# Minibinder design against a putative minor capsid protein from Granulicatella

The site on this putative minor capsid protein posed a problem of mixed chemistry. Leucine, isoleucine and phenylalanine side chains from a helix, neighbouring strands and a loop formed a greasy surface, with charged and polar groups around it. A binder had to cover the nonpolar part without stranding polar groups away from water. The starting design was an 85-residue helical minibinder, and the target sequence may represent a single domain of the protein.

Target sequence: MKNVKQLLRLIKPTLIHTVEYQEYTDQDRNHTASYKDAVSIEHCRVDVQRTYTQNSNTESESISAVLFMFNGLTKPFVPLKEKSRVIHNGKTYRIYKIVDNYEPFTNTLFSYEVELINEA

Starting binder sequence: MLRKRIIELAEIFKEMLEKNPKKEEELKRLFRRLLKLLLKAYGVDEEERDIIVDRVIEIMESDPSYEKFIEEASEFLEEYDKLAQ

Predicted complex (target, then binder):
Amino acid sequence: MKNVKQLLRLIKPTLIHTVEYQEYTDQDRNHTASYKDAVSIEHCRVDVQRTYTQNSNTESESISAVLFMFNGLTKPFVPLKEKSRVIHNGKTYRIYKIVDNYEPFTNTLFSYEVELINEA
Amino acid sequence: MLRKRIIELAEIFKEMLEKNPKKEEELKRLFRRLLKLLLKAYGVDEEERDIIVDRVIEIMESDPSYEKFIEEASEFLEEYDKLAQ
Repeated sequence: MKNVKQLLRLIKPTLIHTVEYQEYTDQDRNHTASYKDAVSIEHCRVDVQRTYTQNSNTESESISAVLFMFNGLTKPFVPLKEKSRVIHNGKTYRIYKIVDNYEPFTNTLFSYEVELINEA
Repeated sequence: MLRKRIIELAEIFKEMLEKNPKKEEELKRLFRRLLKLLLKAYGVDEEERDIIVDRVIEIMESDPSYEKFIEEASEFLEEYDKLAQ
């Protein structure tokens, strides 16, 4: 659709990141998660959010992020799997939720918002 | 530049809302998400992002003509440019 093409053109300059994605498998050796070989995902965006918790004069840092992927811009544009790893700027995140956004006029996926938590 | 990009995004969504009023909630959710992404990309902090998003949505929801929407949104964003010095 013409409007979708215009939206993607506006968003494209914001998609400047490349991340490494390691898909979670159900293989459980000694109750340890296993992952497939890393795949690069290009033309995406990672918005990092740092949260500091103060409790009884103790400060701790917690890092979460959202990975944005857009159909027609991000390469590859494929569904990711929960519990999988995403590596960005040397930090490893785990996927804990994926939000699917559909085009308002069709039943076509427009984007993913992949919610990440830091894996210490 | 940021102001121009925000207005362009809002124009696209205003047009889509007028064509598909039954999809209003879905379109507003998508608009909010994309506007936040655009603001983050331009370095706008979280507090200011929320203020800008809420105000632009409010102007859009007041059901102004296309021309009045552009005028009101531009006036607000001009004030934001002054505050973001």

In the starting model, the binder's first helix lay along the target's helix, with binder E8, L9, I12, F13 and M16 covering target N3, Q6, L7 and L10. Binder M16, N20, L27 and L30 gathered around the target loop carrying P104 and F105. From the second helix, binder L34 and L37 reached a nonpolar patch that included target I11, F68, F70 and F110, while binder R33 and K40 formed salt bridges with target E113 and D47, respectively.

Nothing here was measured: all structures and binding effects were computational predictions. In each round a script made one or more replacements in the binder, and the variant was compared with the current lead, initially the starting design.

Round 1. The R5T variant's predicted affinity for the target increased, and it became the current lead. Position 5, in the binder's first helix, only grazed target L10, whether as arginine or as threonine. Elsewhere, binder L37 traded its contact with target I11 for one with T14. Removing a long, charged side chain from beside a leucine may have helped, but the contacts offered no clear explanation.

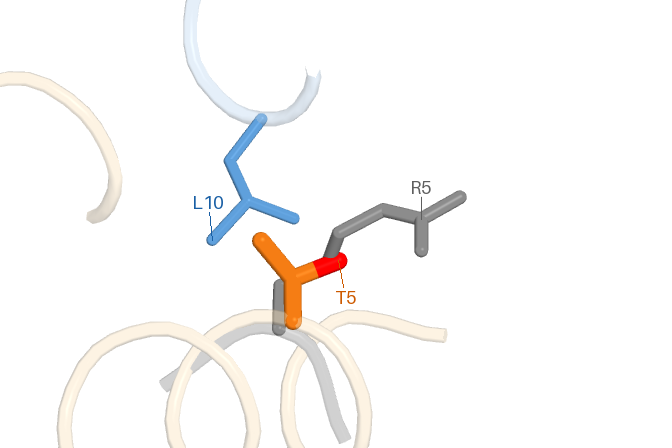
R5T beside target L10, with the old side chain in gray, the new one in orange and target residues in blue. The close-ups each come from a single predicted structure, whose polar contacts are dashed; a bond that most other predictions lack is treated as absent in the text.

Round 2. Introduced into the binder, L38Q gave a lower predicted affinity and was not kept. The leucine, in the second helix, had made only slight contact with target L10, I11 and T14. Glutamine formed a hydrogen bond to the backbone of target L10, and binder M16 and K19 gained contacts with the target. These additions did not rescue the variant, perhaps because taking an amide out of water in such nonpolar surroundings cost more than its hydrogen bond returned.

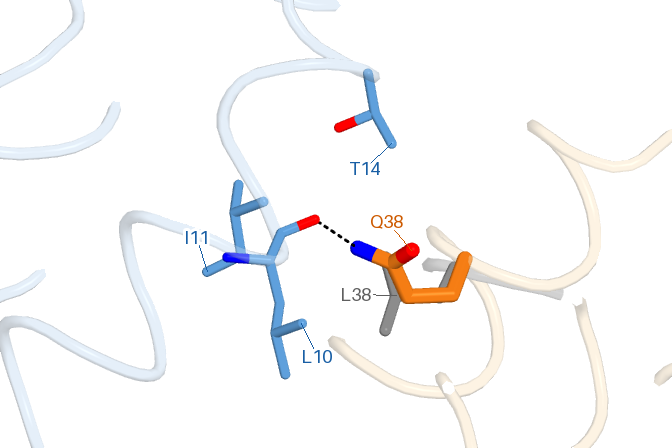
L38Q with target L10, I11 and T14.

Round 3. The L37I+L38F variant was dropped, as it was predicted to bind the target less well. In the second helix, binder L37 had rested against target T14, F68 and F70, and isoleucine kept T14 and F68 but lost F70. Phenylalanine at 38 made fuller contact with target L10, I11 and T14 than leucine had, while binder L34 lost target F110. Poorer coverage of the target's aromatic rings may have outweighed the new packing, though the effects of the two replacements could not be separated.

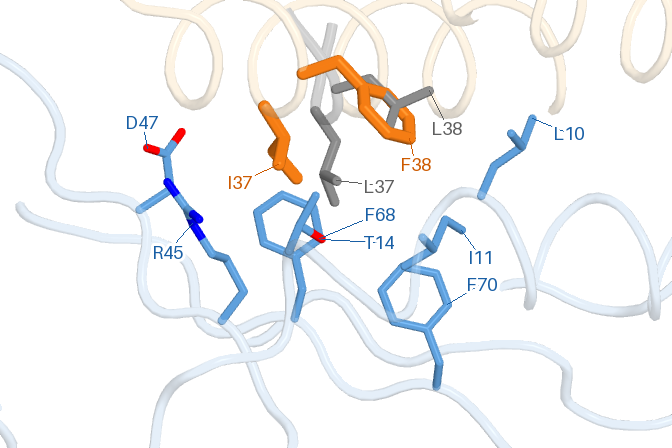
L37I+L38F among target L10, I11, T14, R45, D47, F68 and F70.

Round 4. The K40R variant was predicted to bind about as tightly as the current lead, which stayed in place. In that lead, the lysine in the binder's second helix lay against target D47 and hydrogen-bonded to the backbone of target V48. Arginine preserved both interactions and added a salt bridge with D47. Water competes strongly for charged groups at the rim of an interface, which may be why the added pairing brought no net gain.

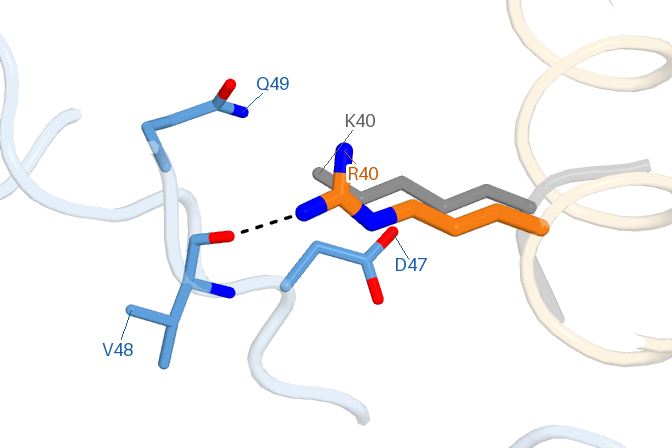
K40R with target D47, V48 and Q49.

Round 5. The L38M variant's computed affinity was maintained, and the replacement was not adopted. Methionine settled against target L10, where leucine had only brushed L10, I11 and T14. Set beside the loss with glutamine, this suggested that position 38 accepted a flexible nonpolar side chain more readily than a polar one, but had little to gain from closer contact.

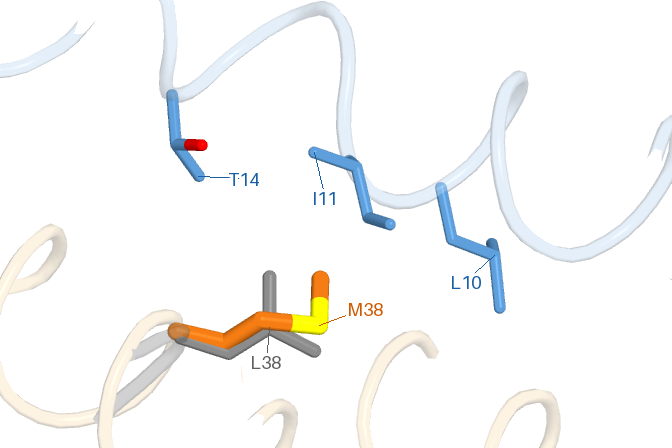
L38M with target L10, I11 and T14.

Round 6. Introduced into the binder, L30W compromised the predicted affinity and was set aside. The leucine, in the second helix, had sat against target P104 and F110. Tryptophan kept these, also reached target L7 and E103, and hydrogen-bonded to the backbone of target Y102, while binder L37 lost target T14. The large, rigid ring may have fitted only at the expense of packing farther along the helix. A wider set of contacts did not amount to a better interface.

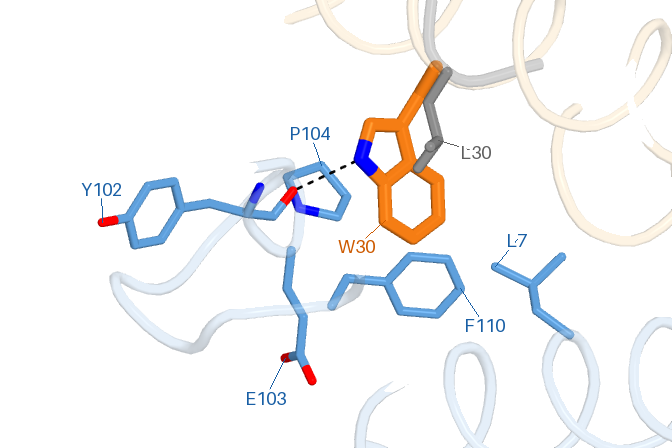
L30W with target L7, Y102, E103, P104 and F110.

Round 7. The L9N variant was dropped, with far worse predicted binding. The leucine in the binder's first helix had rested directly on target L10. With asparagine there, the complex could not be modelled with confidence, so no new contacts could be described. Asparagine is short, polar and a poor helix former, so it could have undermined both the nonpolar contact and the helix that presented it.

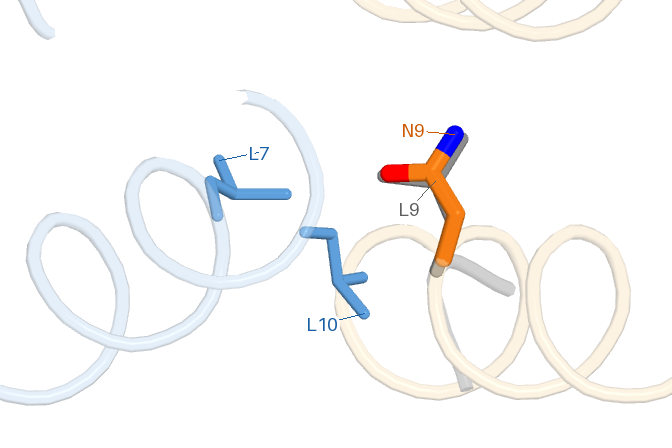
L9N with target L7 and L10.

Round 8. The I12V variant was expected to bind about as tightly as the current lead and was not carried forward. The isoleucine in the first helix had contacted target Q6 and L7. Valine retained both and also met target N3, and binder M16 picked up target L7. The position apparently tolerated the loss of a methyl group when the side chain remained branched and nonpolar.

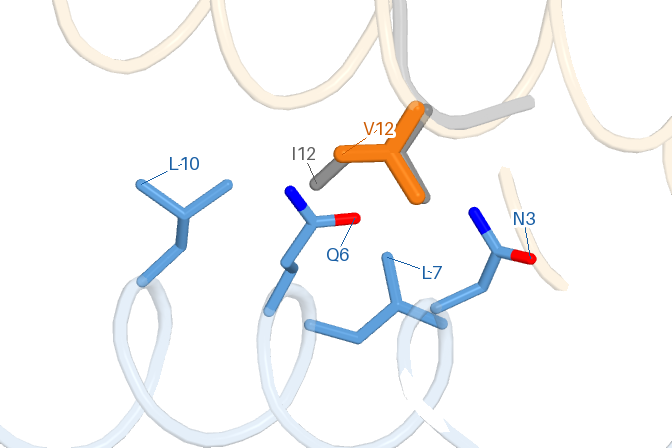
I12V with target N3, Q6, L7 and L10.

Round 9. The L30M variant's predicted affinity increased, and it became the current lead, now carrying R5T+L30M. Methionine lay against target P104 and F110, just as leucine had, so the gain did not come from new partners. Its unbranched, flexible chain may have fitted between the proline and the aromatic ring more comfortably than either branched leucine or bulky tryptophan.

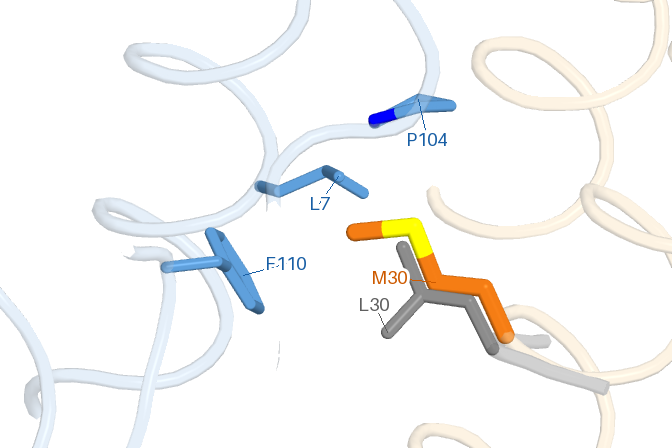
L30M with target L7, P104 and F110.

Round 10. Introduced into the binder, L9M lowered the computed affinity and was not kept. Methionine maintained the leucine's contact with target L10, and binder I12 gained target N3, so no missing contact accounted for the decline. The loss was milder than with asparagine, suggesting that nonpolar character supplied part of what position 9 needed and leucine's shape supplied the rest. The same exchange had helped at position 30, so its value depended on the surroundings.

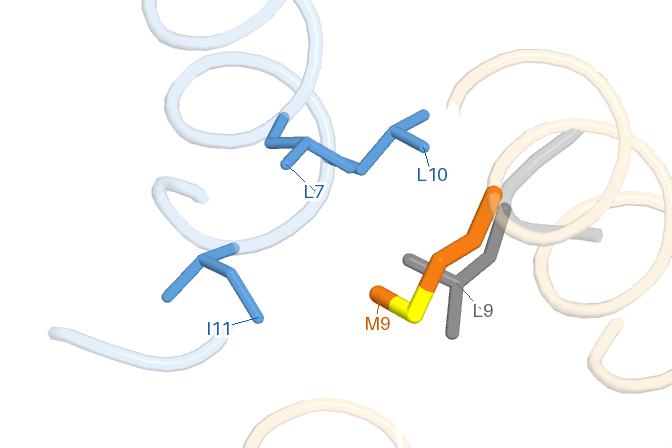
L9M with target L7, L10 and I11.

Round 11. The L27Y variant was dropped, since it was predicted to bind far more weakly. The leucine in the second helix had nestled against target P104 and F105, whereas tyrosine only grazed P104 and the binder shifted on the target. Binder M16 lost target N3 and F105, and binder N20 also lost F105. New contacts appeared, from binder K19 to target F105 and binder M30 to target N101, along with a salt bridge from binder R29 to target E113, but they did not compensate. Tyrosine was probably too large for the space beside the target loop.

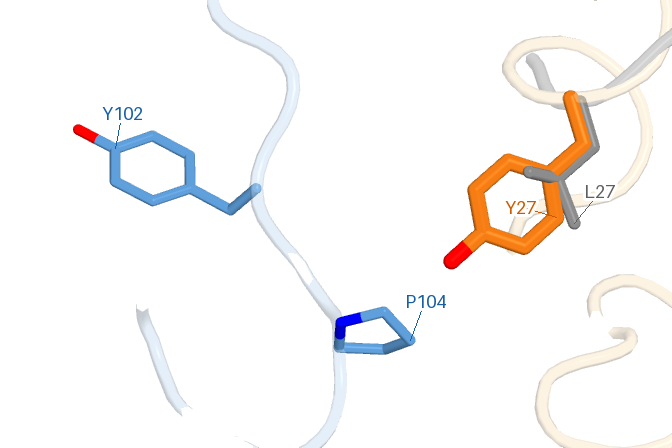
L27Y with target Y102 and P104, showing the old binder superimposed on the new pose.

Round 12. The L9E variant was predicted to bind far less tightly than the current lead and was discarded. Glutamate made only glancing contact with target L7 and L10, in place of leucine's firm contact with L10. Binder I12 gained target N3 and binder L37 gained target I11, to no avail. A carboxylate beside leucines has no partner to repay its loss of water. Since glutamate forms helices well, its similarity in outcome to asparagine pointed to polarity as the shared problem.

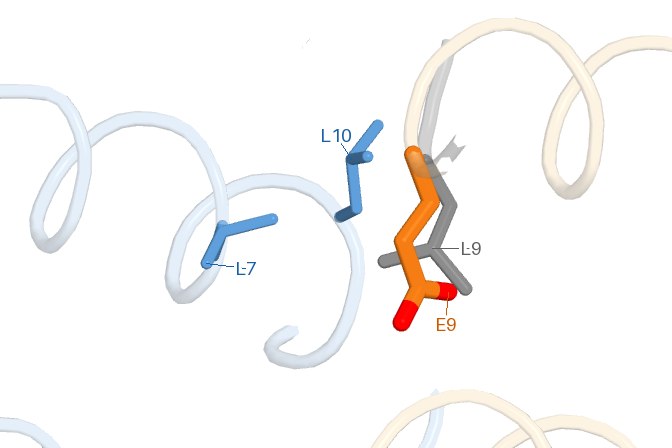
L9E with target L7 and L10.

Round 13. The R33A variant's predicted affinity decreased, and the arginine was retained. From the second helix it had formed a salt bridge with target E113, a strand residue that alanine could scarcely reach. Binder L27 also lost target F105. The long, positively charged side chain appeared to contribute, although this replacement removed reach and charge together and could not show which mattered more.

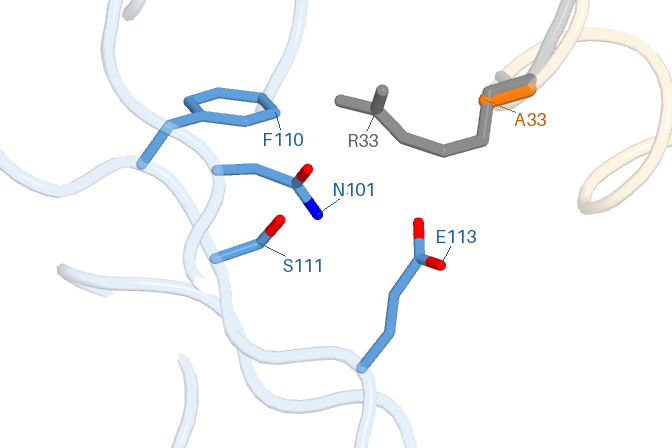
R33A with target N101, F110, S111 and E113.

Round 14. Introduced into the binder, M16S sharply reduced the predicted affinity and was rejected. The methionine in the first helix had spanned target N3 in the helix and F105 in the loop. Serine hydrogen-bonded to N3 and still touched F105, so the partners were unchanged. It offered much less nonpolar surface, however, and probably left the space between them underfilled. As with L38Q, a new hydrogen bond seemed a poor trade for a hydrophobic side chain.

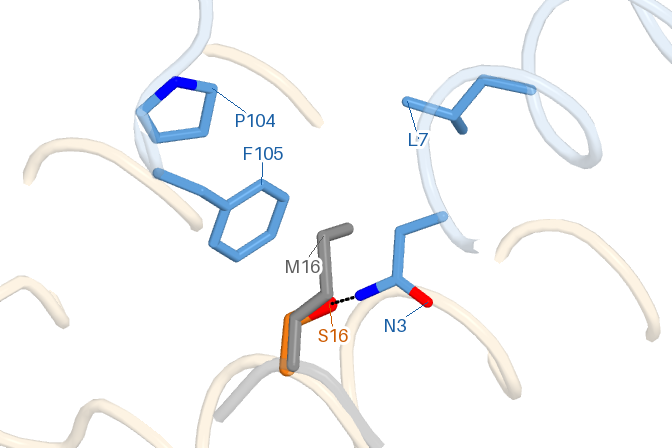
M16S with target N3, L7, P104 and F105.

Round 15. The K4D+E26D variant brought no predicted gain or loss and was not adopted. Position 4, in the first helix, had no lasting contact with the target as either lysine or aspartate. In the second helix, binder E26 had touched target P104, and the shorter aspartate lost that contact. Binder L27 also lost target F105. Unless the two replacements offset each other, neither the charge at 4 nor the contact from 26 counted for much.

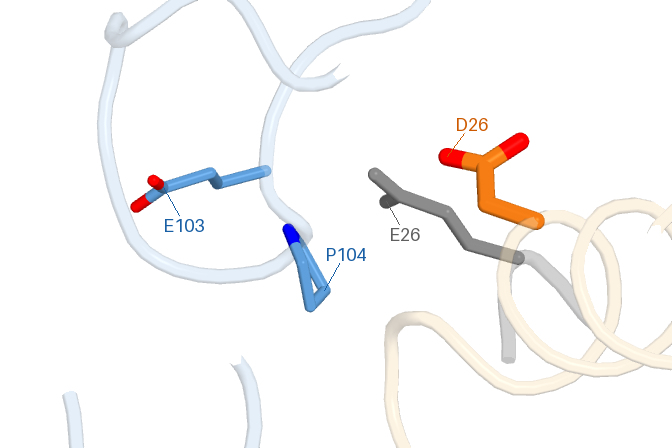
E26D with target E103 and P104.

Round 16. The K23I variant was computed to bind about as tightly as the current lead, so the lysine stayed. From the loop between the binder's first two helices, lysine had leaned on target F105. Isoleucine contacted both P104 and F105, while binder L27 lost F105. Coverage of the target loop may simply have been redistributed, with the hydrocarbon part of lysine already serving adequately.

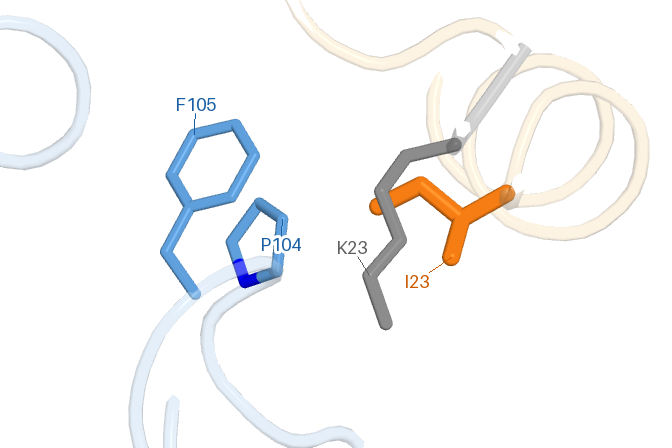
K23I with target P104 and F105.

Round 17. The L37F+Y42N variant's predicted affinity increased, and both replacements joined the current lead. In the second helix, binder L37 had contacted target F68 and F70, and phenylalanine extended this to target I11, T14 and R45. The tyrosine at 42 had only skimmed target T14, and asparagine made no consistent contact. Binder A41 gained a backbone hydrogen bond to target R45, while binder L34 lost target I11. A ring filling the space between the target's helix and strands was a plausible source of the gain, and would fit the reduced reach of isoleucine in round 3. Neither replacement was tested alone, so the credit belonged to the pair.

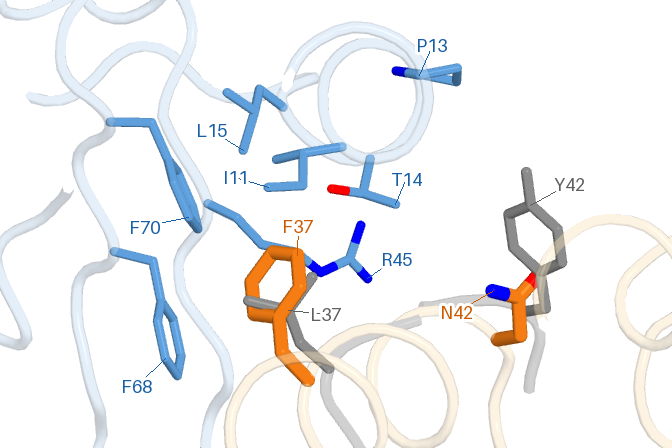
L37F+Y42N among target I11, P13, T14, L15, R45, F68 and F70.

Round 18. Introduced into the binder, F13Y+L34N gave a weaker predicted affinity and was not kept. In the first helix, binder F13 had contacted target L7, which tyrosine no longer held. In the second, binder L34 had bridged target L7 and F110, and asparagine kept only L7. Binder L38 gained target I11, but binder I12 lost target L7, binder K23 lost target F105, and the hydrogen bond from binder A41 to target R45 disappeared. Both replacements put polar groups into a nonpolar region, and either could have caused the decline.

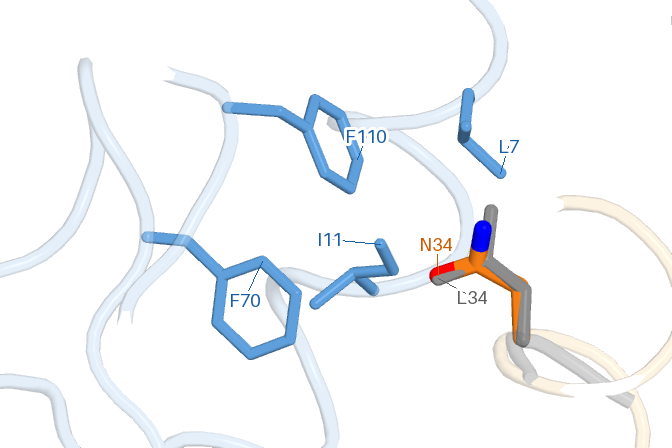
L34N with target L7, I11, F70 and F110.

The best design overall was the lead from round 17, carrying R5T+L30M+L37F+Y42N. It was predicted to bind far better than the starting design, and its interface was modelled with confidence.

Final binder sequence: MLRKTIIELAEIFKEMLEKNPKKEEELKRMFRRLLKFLLKANGVDEEERDIIVDRVIEIMESDPSYEKFIEEASEFLEEYDKLAQ

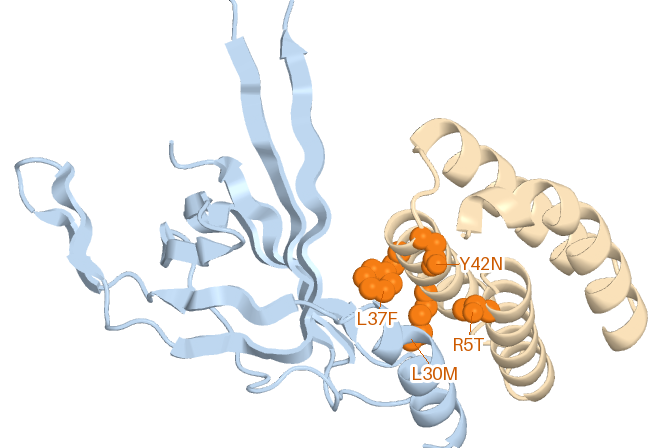
The whole final complex, with the target in pale blue, the binder in pale orange and the side chains that differ from the start as orange spheres.

The predictions favored a binder that covered this target with nonpolar side chains of well-matched size. Against the target's helix, they favored leucine at binder position 9 for target L10, isoleucine or valine at 12 for target Q6 and L7, and methionine at 16 between target N3 and F105. Target P104 and F110 were best served by methionine at binder 30, with leucine at 27 against target P104 and F105. Phenylalanine at binder 37 covered target I11, T14, R45, F68 and F70, although it was tested only alongside Y42N. Binder F13 and L34 were best left nonpolar near target L7, also on the evidence of a paired change.

At the rim, the predictions favored keeping arginine at binder 33, which in the final model lay against target E113 and hydrogen-bonded to target N101. Lysine and arginine served equally at binder 40 beside target D47, and threonine was preferred to arginine at 5 for unclear reasons. The changes to avoid were polar or charged side chains at binder 9, a small polar one at 16, glutamine at 38, and large aromatic rings at 27 or 30. Extra contacts and hydrogen bonds were not enough in themselves, and the predictions favored keeping the nonpolar fit intact.